Researcher: A glutamine on a strand of our target, bacterial large ribosomal subunit protein bL21, touches both helices of the starting miniprotein binder.

The target: MYAILETGGLQFKVTKGEVLKIPKLGTEPKEEVVFEKILLAAEKDKILIGKPYIKGAKVTAEVLANGKSPKVIVFKFKRRVKYRRKRGHRQDYTEIKINEIKLPKA

The starting binder: GGDDEEAAEALVREAVEGLVENMAWQLRRNLREALEGDPDDEDERERLLQRLRNNLEMMEVFLEVIAKIRRRVLRRRRARR

Backbone model:
């Protein structure tokens, strides 16, 4: 069974027990979070596709850690910033473990 | 049965149509944000590029889900010969 959740303007495919990094939530480690922005859910014989979100669908997860990603260097735009310092940019993230994918009943 | 095959094909068609509608919605939202943003803001531009890359990744995920359903439908056809 899969679900696609949206958080921080990004979408992630998730399954129960999966560990992934998402944009920072500001939630303490070992706390549960609930995602209600679910774009798609697929189980055995049923697919739910949101317009844009599936009403009543939820994904619960546990926060494992918060951190910062490695620097991202934008080299394609360098020619326009010839004498300005190139600044590394690190994005904060939250690592989560998916506990449950809950779908609405019919 | 023929009814089972028609129901399975309708499910696949509905999933594809829903996928396209959802992705078009996401692309429109990202495009609107790009047009309203500051063109000189490199951080904002980087976030937009990340969202567009993420949209492409989700397209691959959606297609894999649809392929899984199609394979299940084909298995049912073979079993019901």
């Amino acid at each position: 069974m899969y679900a696609i959740l949206e958080t921080g303007g990004l979408q992630f495919k998730v399954t129960k027990g999966e560990v992934l990094k998402i944009p920072k939530l500001g939630t303490e480690p070992k706390e549960e979070v609930v995602f209600e922005k679910i774009l798609l859910a697929a189980e055995k014989d049923k697919i739910l596709i949101g317009k844009p979100y599936i009403k009543g669908a939820k994904v619960t997860a546990e926060v494992l850690a918060n951190g910062k990603s490695p620097k991202v260097i934008v080299f394609k735009f360098k020619r326009r910033v010839k004498y300005r310092r190139k600044r590394g940019h690190r994005q904060d993230y939250t690592e989560i473990k998916i506990n449950e994918i809950k779908l609405p009943k019919a | 049965g023929g009814d089972d095959e028609e129901a399975a094909e309708a499910l696949v068609r509905e999933a594809v149509e829903g996928l396209v509608e959802n992705m078009a919605w996401q692309l429109r939202r990202n495009l609107r944000e790009a047009l309203e943003g500051d063109p000189d803001d490199e951080d904002e531009r980087e976030r937009l590029l990340q969202r567009l890359r993420n949209n492409l990744e989700m397209m691959e995920v959606f297609l894999e889900v649809i392929a899984k359903i199609r394979r299940r439908v084909l298995r049912r056809r073979r079993a019901r010969r």

What surrounds that glutamine?

Modeller: It is target Gln11, flanked by hydrophobic Leu10 and Ile4. The binder's first helix reaches target Glu6 and Pro52, while its second runs from target Leu10 past Leu40 to Ile47 and Asp45. All structures and changes in binding here are computed, not measured. Each round makes substitutions in the incumbent, the best binder so far.

Researcher: We begin with Val12→Tyr and Gln26→Leu. Val12 has no stable contact, while Gln26 hydrogen-bonds to target Gln11 and rests against it. What happens?

Modeller: Predicted affinity increases, and this becomes the incumbent. Leu26 gives up the hydrogen bond but lies against target Gln11 and Leu39. Tyr12 finds no partner, so hydrophobic burial at 26 is the likelier explanation, though the substitutions are not separated.

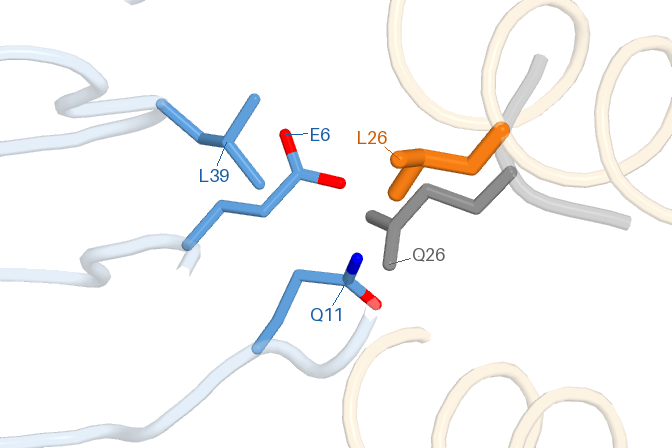
Gln26→Leu near target Glu6, Gln11 and Leu39, with the old side chain gray, the new one orange and target residues blue. Dashes in these pictures mark polar contacts in a single prediction; the text follows the consensus of the predictions, so the two can differ.

Researcher: What about Val65→Met and Arg72→Asn? Val65 touches target Leu40 and Ile47; Arg72 forms a salt bridge and a backbone hydrogen bond with target Asp45.

Modeller: The pair is predicted to be tolerated, without a gain, so the incumbent stays. Met65 additionally reaches target Tyr2, while Asn72 loses contact. The effects may cancel, or both may be small.

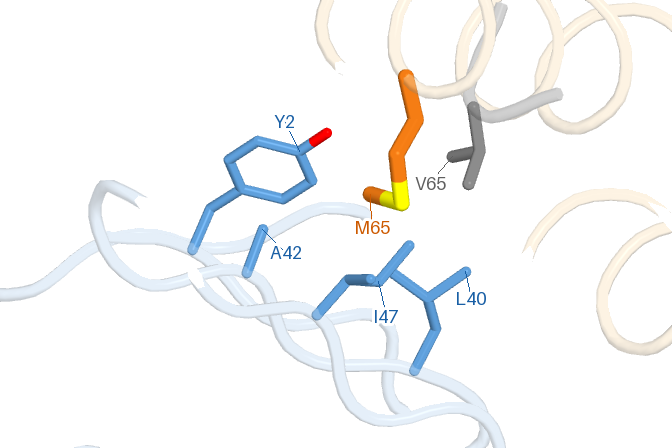
Val65→Met among target Tyr2, Leu40, Ala42 and Ile47.

Researcher: Take Gly18→Ala and Asn22→Gln. Gly18 grazes target Ile49 and Gly50, and Asn22 hydrogen-bonds to the target backbone at Gly50 and Pro52.

Modeller: The modelled interface improves, and both carry forward. Ala18 settles against target Ile49, and alanine generally favors a helix more than glycine does. The longer Gln22 keeps those hydrogen bonds and reaches target Leu39, touching it and bonding to its backbone. Either could contribute.

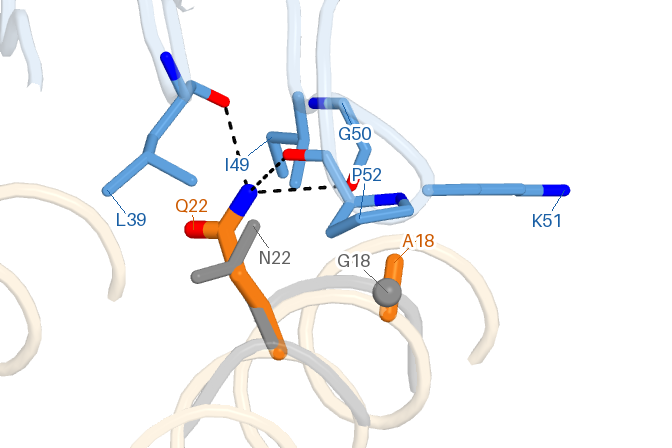
Gly18→Ala and Asn22→Gln beside target Leu39, Ile49, Gly50 and Pro52.

Researcher: And Glu42→Asp with Arg51→Asn? Glu42 only brushes target Tyr83, while Arg51 lies across target Gly9 and Leu10.

Modeller: They are predicted to destabilize the complex and are dropped. Asp42 merely skims target Arg80. Asn51 keeps target Leu10 but loses Gly9, and binder Asn55 loses its hydrogen bond to target Gln11. Arginine's long, flexible chain may cover this edge better.

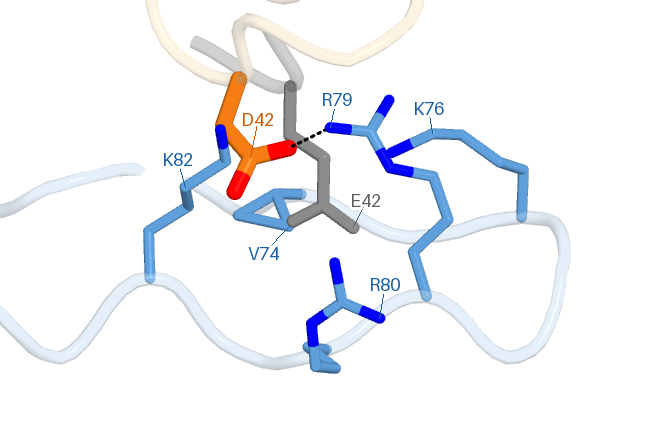
Glu42→Asp near target Arg79, Arg80 and Lys82, with the old binder laid onto the new pose.

Researcher: How do Ala15→Asn and Trp25→Val fare? Ala15 is just within reach of target Ile49, and Trp25 rests on target Pro52 and Tyr53.

Modeller: Predicted affinity decreases, leaving the incumbent in place. Asn15 meets target Ile49, but Val25 touches nothing steadily. Other contacts shift, including a new salt bridge from binder Glu14 to target Lys51. The probable cost is the indole, whose flat face suits proline and tyrosine rings.

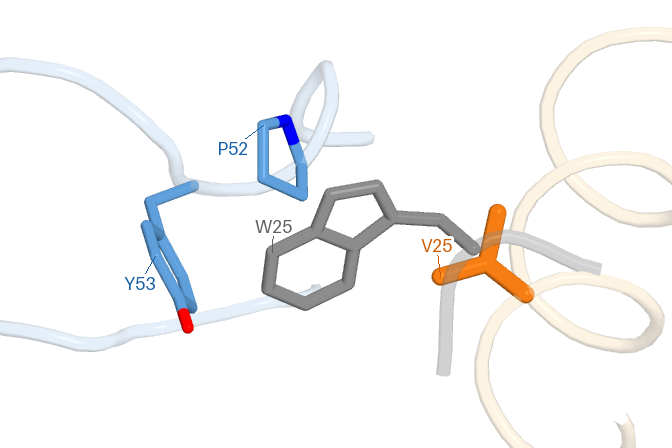
Trp25→Val beside target Pro52 and Tyr53.

Researcher: Consider Trp25→Ala with Arg29→Glu. Trp25 covers those same rings; Arg29 makes a salt bridge with target Glu6 and a hydrogen bond to target Tyr53.

Modeller: This combination is predicted to be damaging and is set aside. Neither new residue holds a contact. Alanine is too short to cover the rings, and glutamate may be repelled by target Glu6. The loss cannot be divided between them.

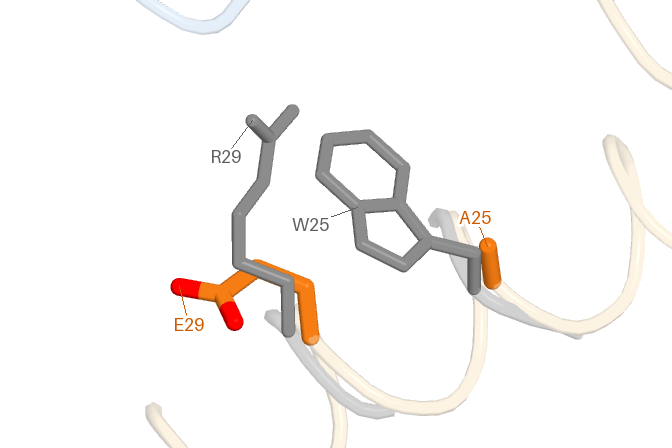
Trp25→Ala and Arg29→Glu, with the old binder laid onto the new pose and no target residue close enough to draw.

Researcher: What comes of Gln50→Trp and Asn54→Ser? Both original residues touch target Leu10, and Asn54 also lies against target Gln11 and hydrogen-bonds to its backbone.

Modeller: The modelled interface deteriorates, so neither is kept. Trp50 spreads over target Leu10, Pro23 and Gln91. Ser54 retains Leu10 and the backbone bond but no longer fits against Gln11. Serine may be too small or tryptophan awkward; wider contact alone does not ensure a gain.

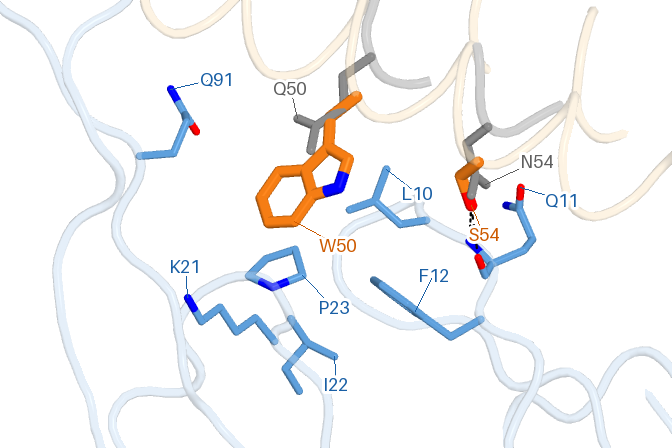
Gln50→Trp and Asn54→Ser near target Leu10, Gln11, Pro23 and Gln91.

Researcher: Now Arg29→Asn and Glu46→Trp. Arg29 links target Glu6 and Tyr53, whereas Glu46 has no regular partner.

Modeller: Together they are predicted to be harmful, and the incumbent stands. Trp46 finds target Val72 and Gln91, but Asn29 loses both of arginine's partners. Since asparagine is neutral, the missing interactions could be costly even without charge repulsion.

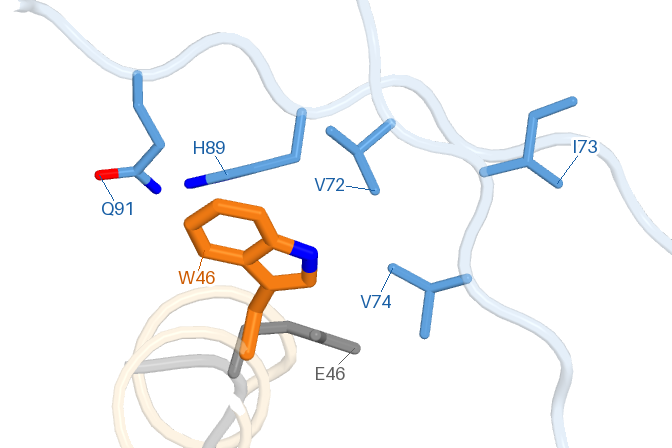
Glu46→Trp near target Val72, His89 and Gln91.

Researcher: What of Val61→Ile and Arg80→Ala? Val61 sits against target Ile4 and Lys13, and Arg80 has no lasting contact.

Modeller: Predicted affinity is about unchanged, so the incumbent remains. Ile61 touches the same residues, Ala80 stays free, and binder Val65 slips off target Leu40. The extra carbon at 61 appears to fit without adding anything useful.

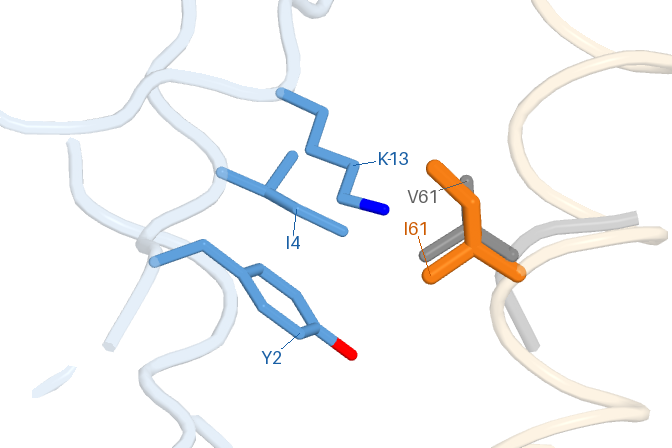
Val61→Ile beside target Tyr2, Ile4 and Lys13.

Researcher: Next come Trp25→Tyr and Asn54→Asp. Trp25 lies on target Pro52 and Tyr53; Asn54 touches target Leu10 and Gln11, bonding to the latter's backbone.

Modeller: They are predicted to be severely damaging and are discarded. No reliable pose emerges, so the new contacts are unknown. Aspartate cannot donate a hydrogen bond as asparagine does, and burying its charge could be expensive. That is conjecture, and the smaller ring at 25 may also matter.

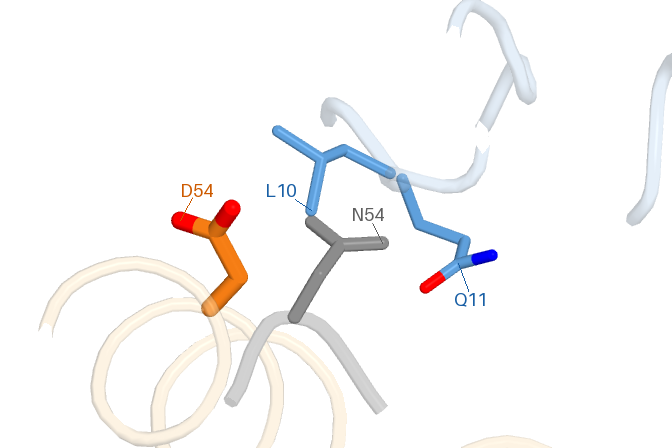
Asn54→Asp near target Leu10 and Gln11.

Researcher: How about Gln22→Val and Lys68→Arg? Gln22 bonds to the target backbone at Leu39, Gly50 and Pro52. Lys68 lightly touches target Glu43, Lys44 and Ile47.

Modeller: The pair is predicted to be harmless but no better, and is not adopted. Val22 loses the hydrogen bonds and only skims that region, while Arg68 grazes target Tyr2, Glu43 and Lys44. The contacts do not explain so little change, but Gln22's bonds appear dispensable.

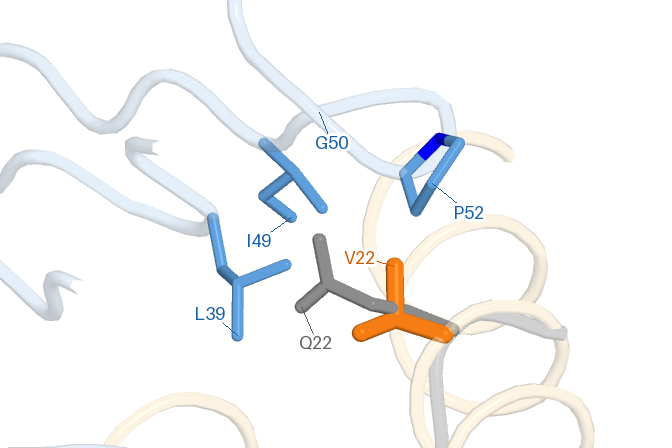
Gln22→Val beside target Leu39, Ile49, Gly50 and Pro52.

Researcher: Then Ala15→Gln, Asn55→His and Arg72→Leu. Ala15 brushes target Ile49, Asn55 hydrogen-bonds to target Gln11, and Arg72 leans on target Asp45 and bonds to its backbone.

Modeller: These are predicted to stabilize the complex, giving a new incumbent. Gln15 rests on target Ile49 and hydrogen-bonds to the backbone of target Ile47. Leu72 lies along target Asp45, Lys46 and Ile47, while His55 has no steady partner. The added packing and backbone bond may outweigh the losses, though no substitution can take sole credit.

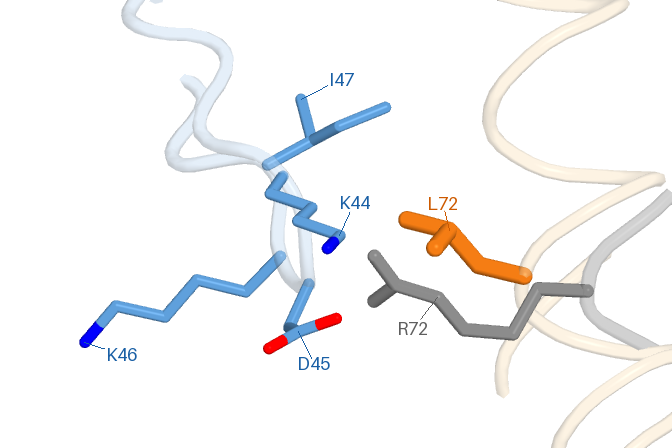
Arg72→Leu near target Lys44, Asp45, Lys46 and Ile47, with the old binder laid onto the new pose.

Researcher: What follows from Arg29→Leu and Leu72→Trp? Arg29 still holds target Glu6 and Tyr53, and Leu72 lines the target from Asp45 to Ile47.

Modeller: Predicted affinity falls, and both are rejected. Neither newcomer keeps a contact, although binder Arg51 gains a hydrogen bond to the backbone of target Gly9. Leucine cannot supply arginine's polar interactions, and tryptophan may be too bulky to settle against the loop.

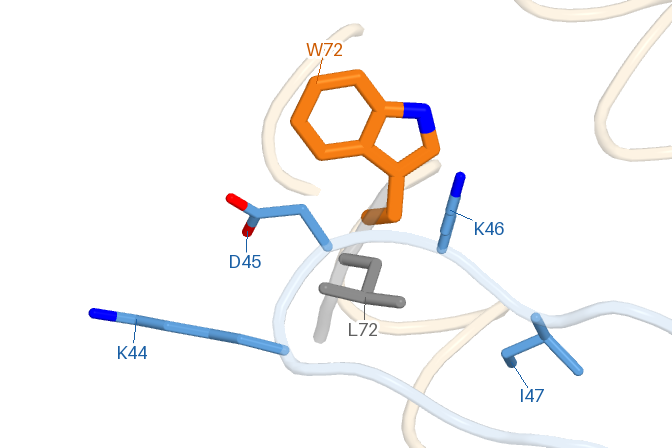
Leu72→Trp near target Lys44, Asp45, Lys46 and Ile47.

Researcher: And Leu49→Ile with Arg51→Trp? Binder Leu49 has no stable target contact, and Arg51 currently rests on target Leu10.

Modeller: The modelled interface deteriorates, so the incumbent holds. Binder Ile49 stays off the target and Trp51 still touches target Leu10, so the contacts offer no explanation. A rigid ring may suit this edge poorly, or the branched isoleucine may disturb the helix.

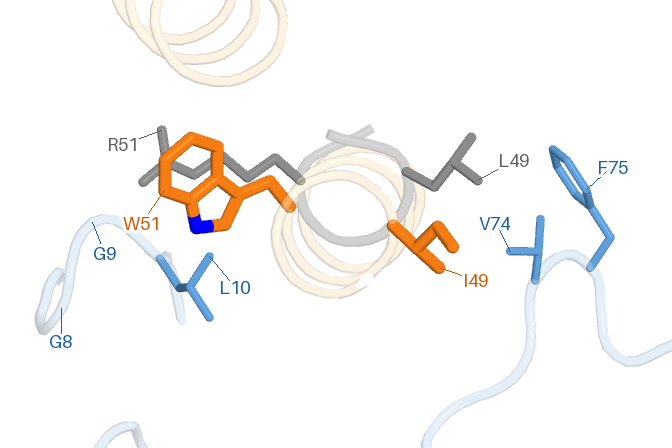
Leu49→Ile and Arg51→Trp near target Gly8, Gly9 and Leu10.

Researcher: Take Glu46→Arg and Lys68→Asp. Glu46 remains without a partner; Lys68 now touches target Ala42 and Ile47 and bonds to the backbone of target Glu43.

Modeller: This pair is predicted to be advantageous and enters the incumbent. Asp68 hydrogen-bonds to target Tyr2, and binder Val65 shifts from target Ile47 to Tyr2. A carboxylate is a good acceptor for a tyrosine hydroxyl, which may explain the gain. Arg46 makes no steady contact, but an indirect contribution is possible.

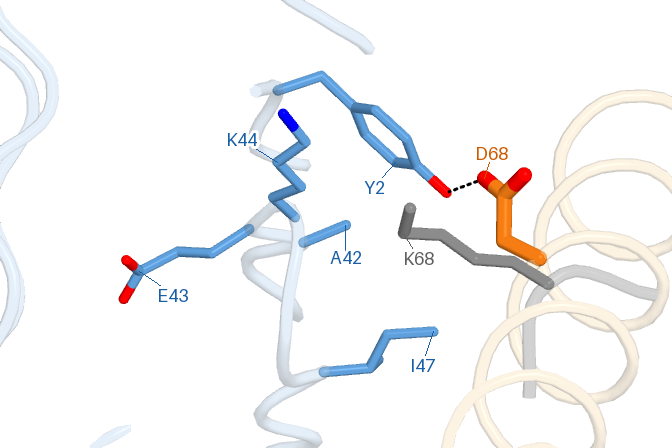
Lys68→Asp among target Tyr2, Ala42, Glu43 and Ile47.

Researcher: What about Glu17→Ala in the first helix and Asp41→Ser in the loop? Neither original residue has a steady hold on the target.

Modeller: They are predicted to be tolerated, with no real change, and the incumbent stays. Neither replacement gains a contact, so these charges seem to matter little to the interface.

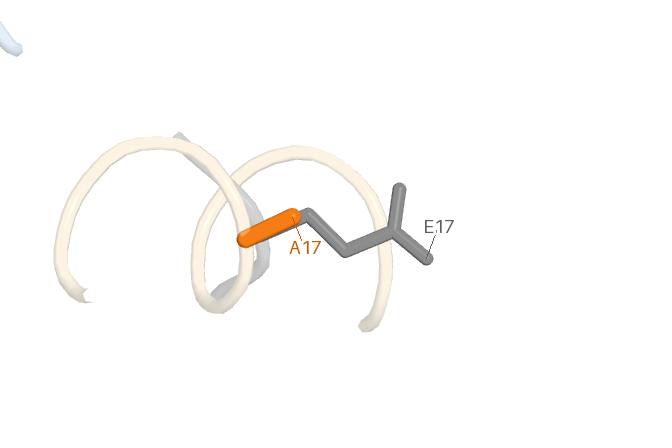
Glu17→Ala, with no target residue close enough to draw.

Researcher: And Trp25→Ala with Arg51→Met? Trp25 covers target Pro52 and Tyr53, and Arg51 again spans target Gly9 and Leu10.

Modeller: They are predicted to destabilize the complex and are not retained. Ala25 leaves the rings uncovered, and Met51 only grazes target Leu10, though binder Val61 regains target Ile4. Lost packing at either substituted position could be responsible.

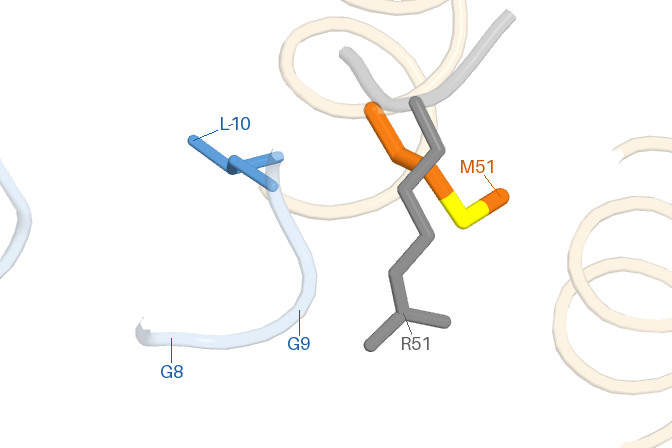
Arg51→Met beside target Gly8, Gly9 and Leu10.

Researcher: Which design comes out best overall?

Modeller: The incumbent carrying Val12→Tyr, Ala15→Gln, Gly18→Ala, Asn22→Gln, Gln26→Leu, Glu46→Arg, Asn55→His, Lys68→Asp and Arg72→Leu. Its predicted affinity is far higher than the starting binder's, and its interface is modelled with confidence.

Its sequence: GGDDEEAAEALYREQVEALVEQMAWLLRRNLREALEGDPDDEDERRRLLQRLRNHLEMMEVFLEVIADIRRLVLRRRRARR

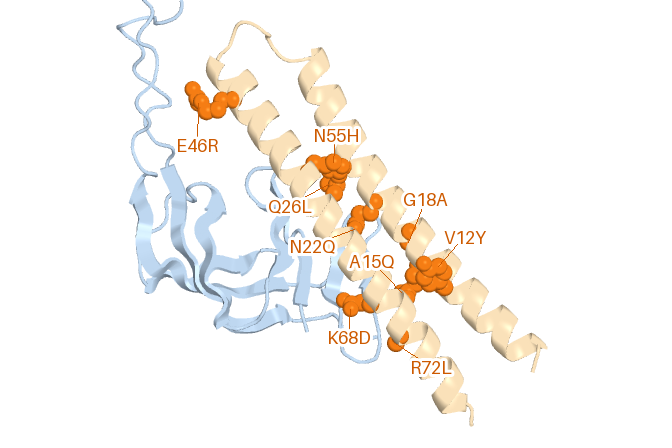
The whole final complex, with the target pale blue, the binder pale orange and side chains that differ from the start as orange spheres.

Researcher: So what does this target want from a binder?

Modeller: On the first helix, the predictions favor a broad aromatic, Trp25, over target Pro52 and Tyr53, and a long cation, Arg29, reaching target Glu6. Alongside them they favor hydrophobic Leu26 against target Leu39, small Ala18 against target Ile49, and Gln15 bonding to the target backbone. Position 22 seems more permissive.

On the second helix, they favor flexible Arg51 and neutral Asn54 around target Leu10 and Gln11. Binder Met58, Val61, Val65 and Ile69 provide a nonpolar face for target Ile4, Tyr2, Leu40 and Ile47 and their neighbors. Beyond that, they favor an acceptor at 68 for target Tyr2 and a medium-sized aliphatic at 72.

They argue against shrinking Trp25, replacing Arg29 or Arg51, putting serine or aspartate at 54, and adding tryptophan merely to gain contact. Because the substitutions always come in combination, each single-position preference remains an inference.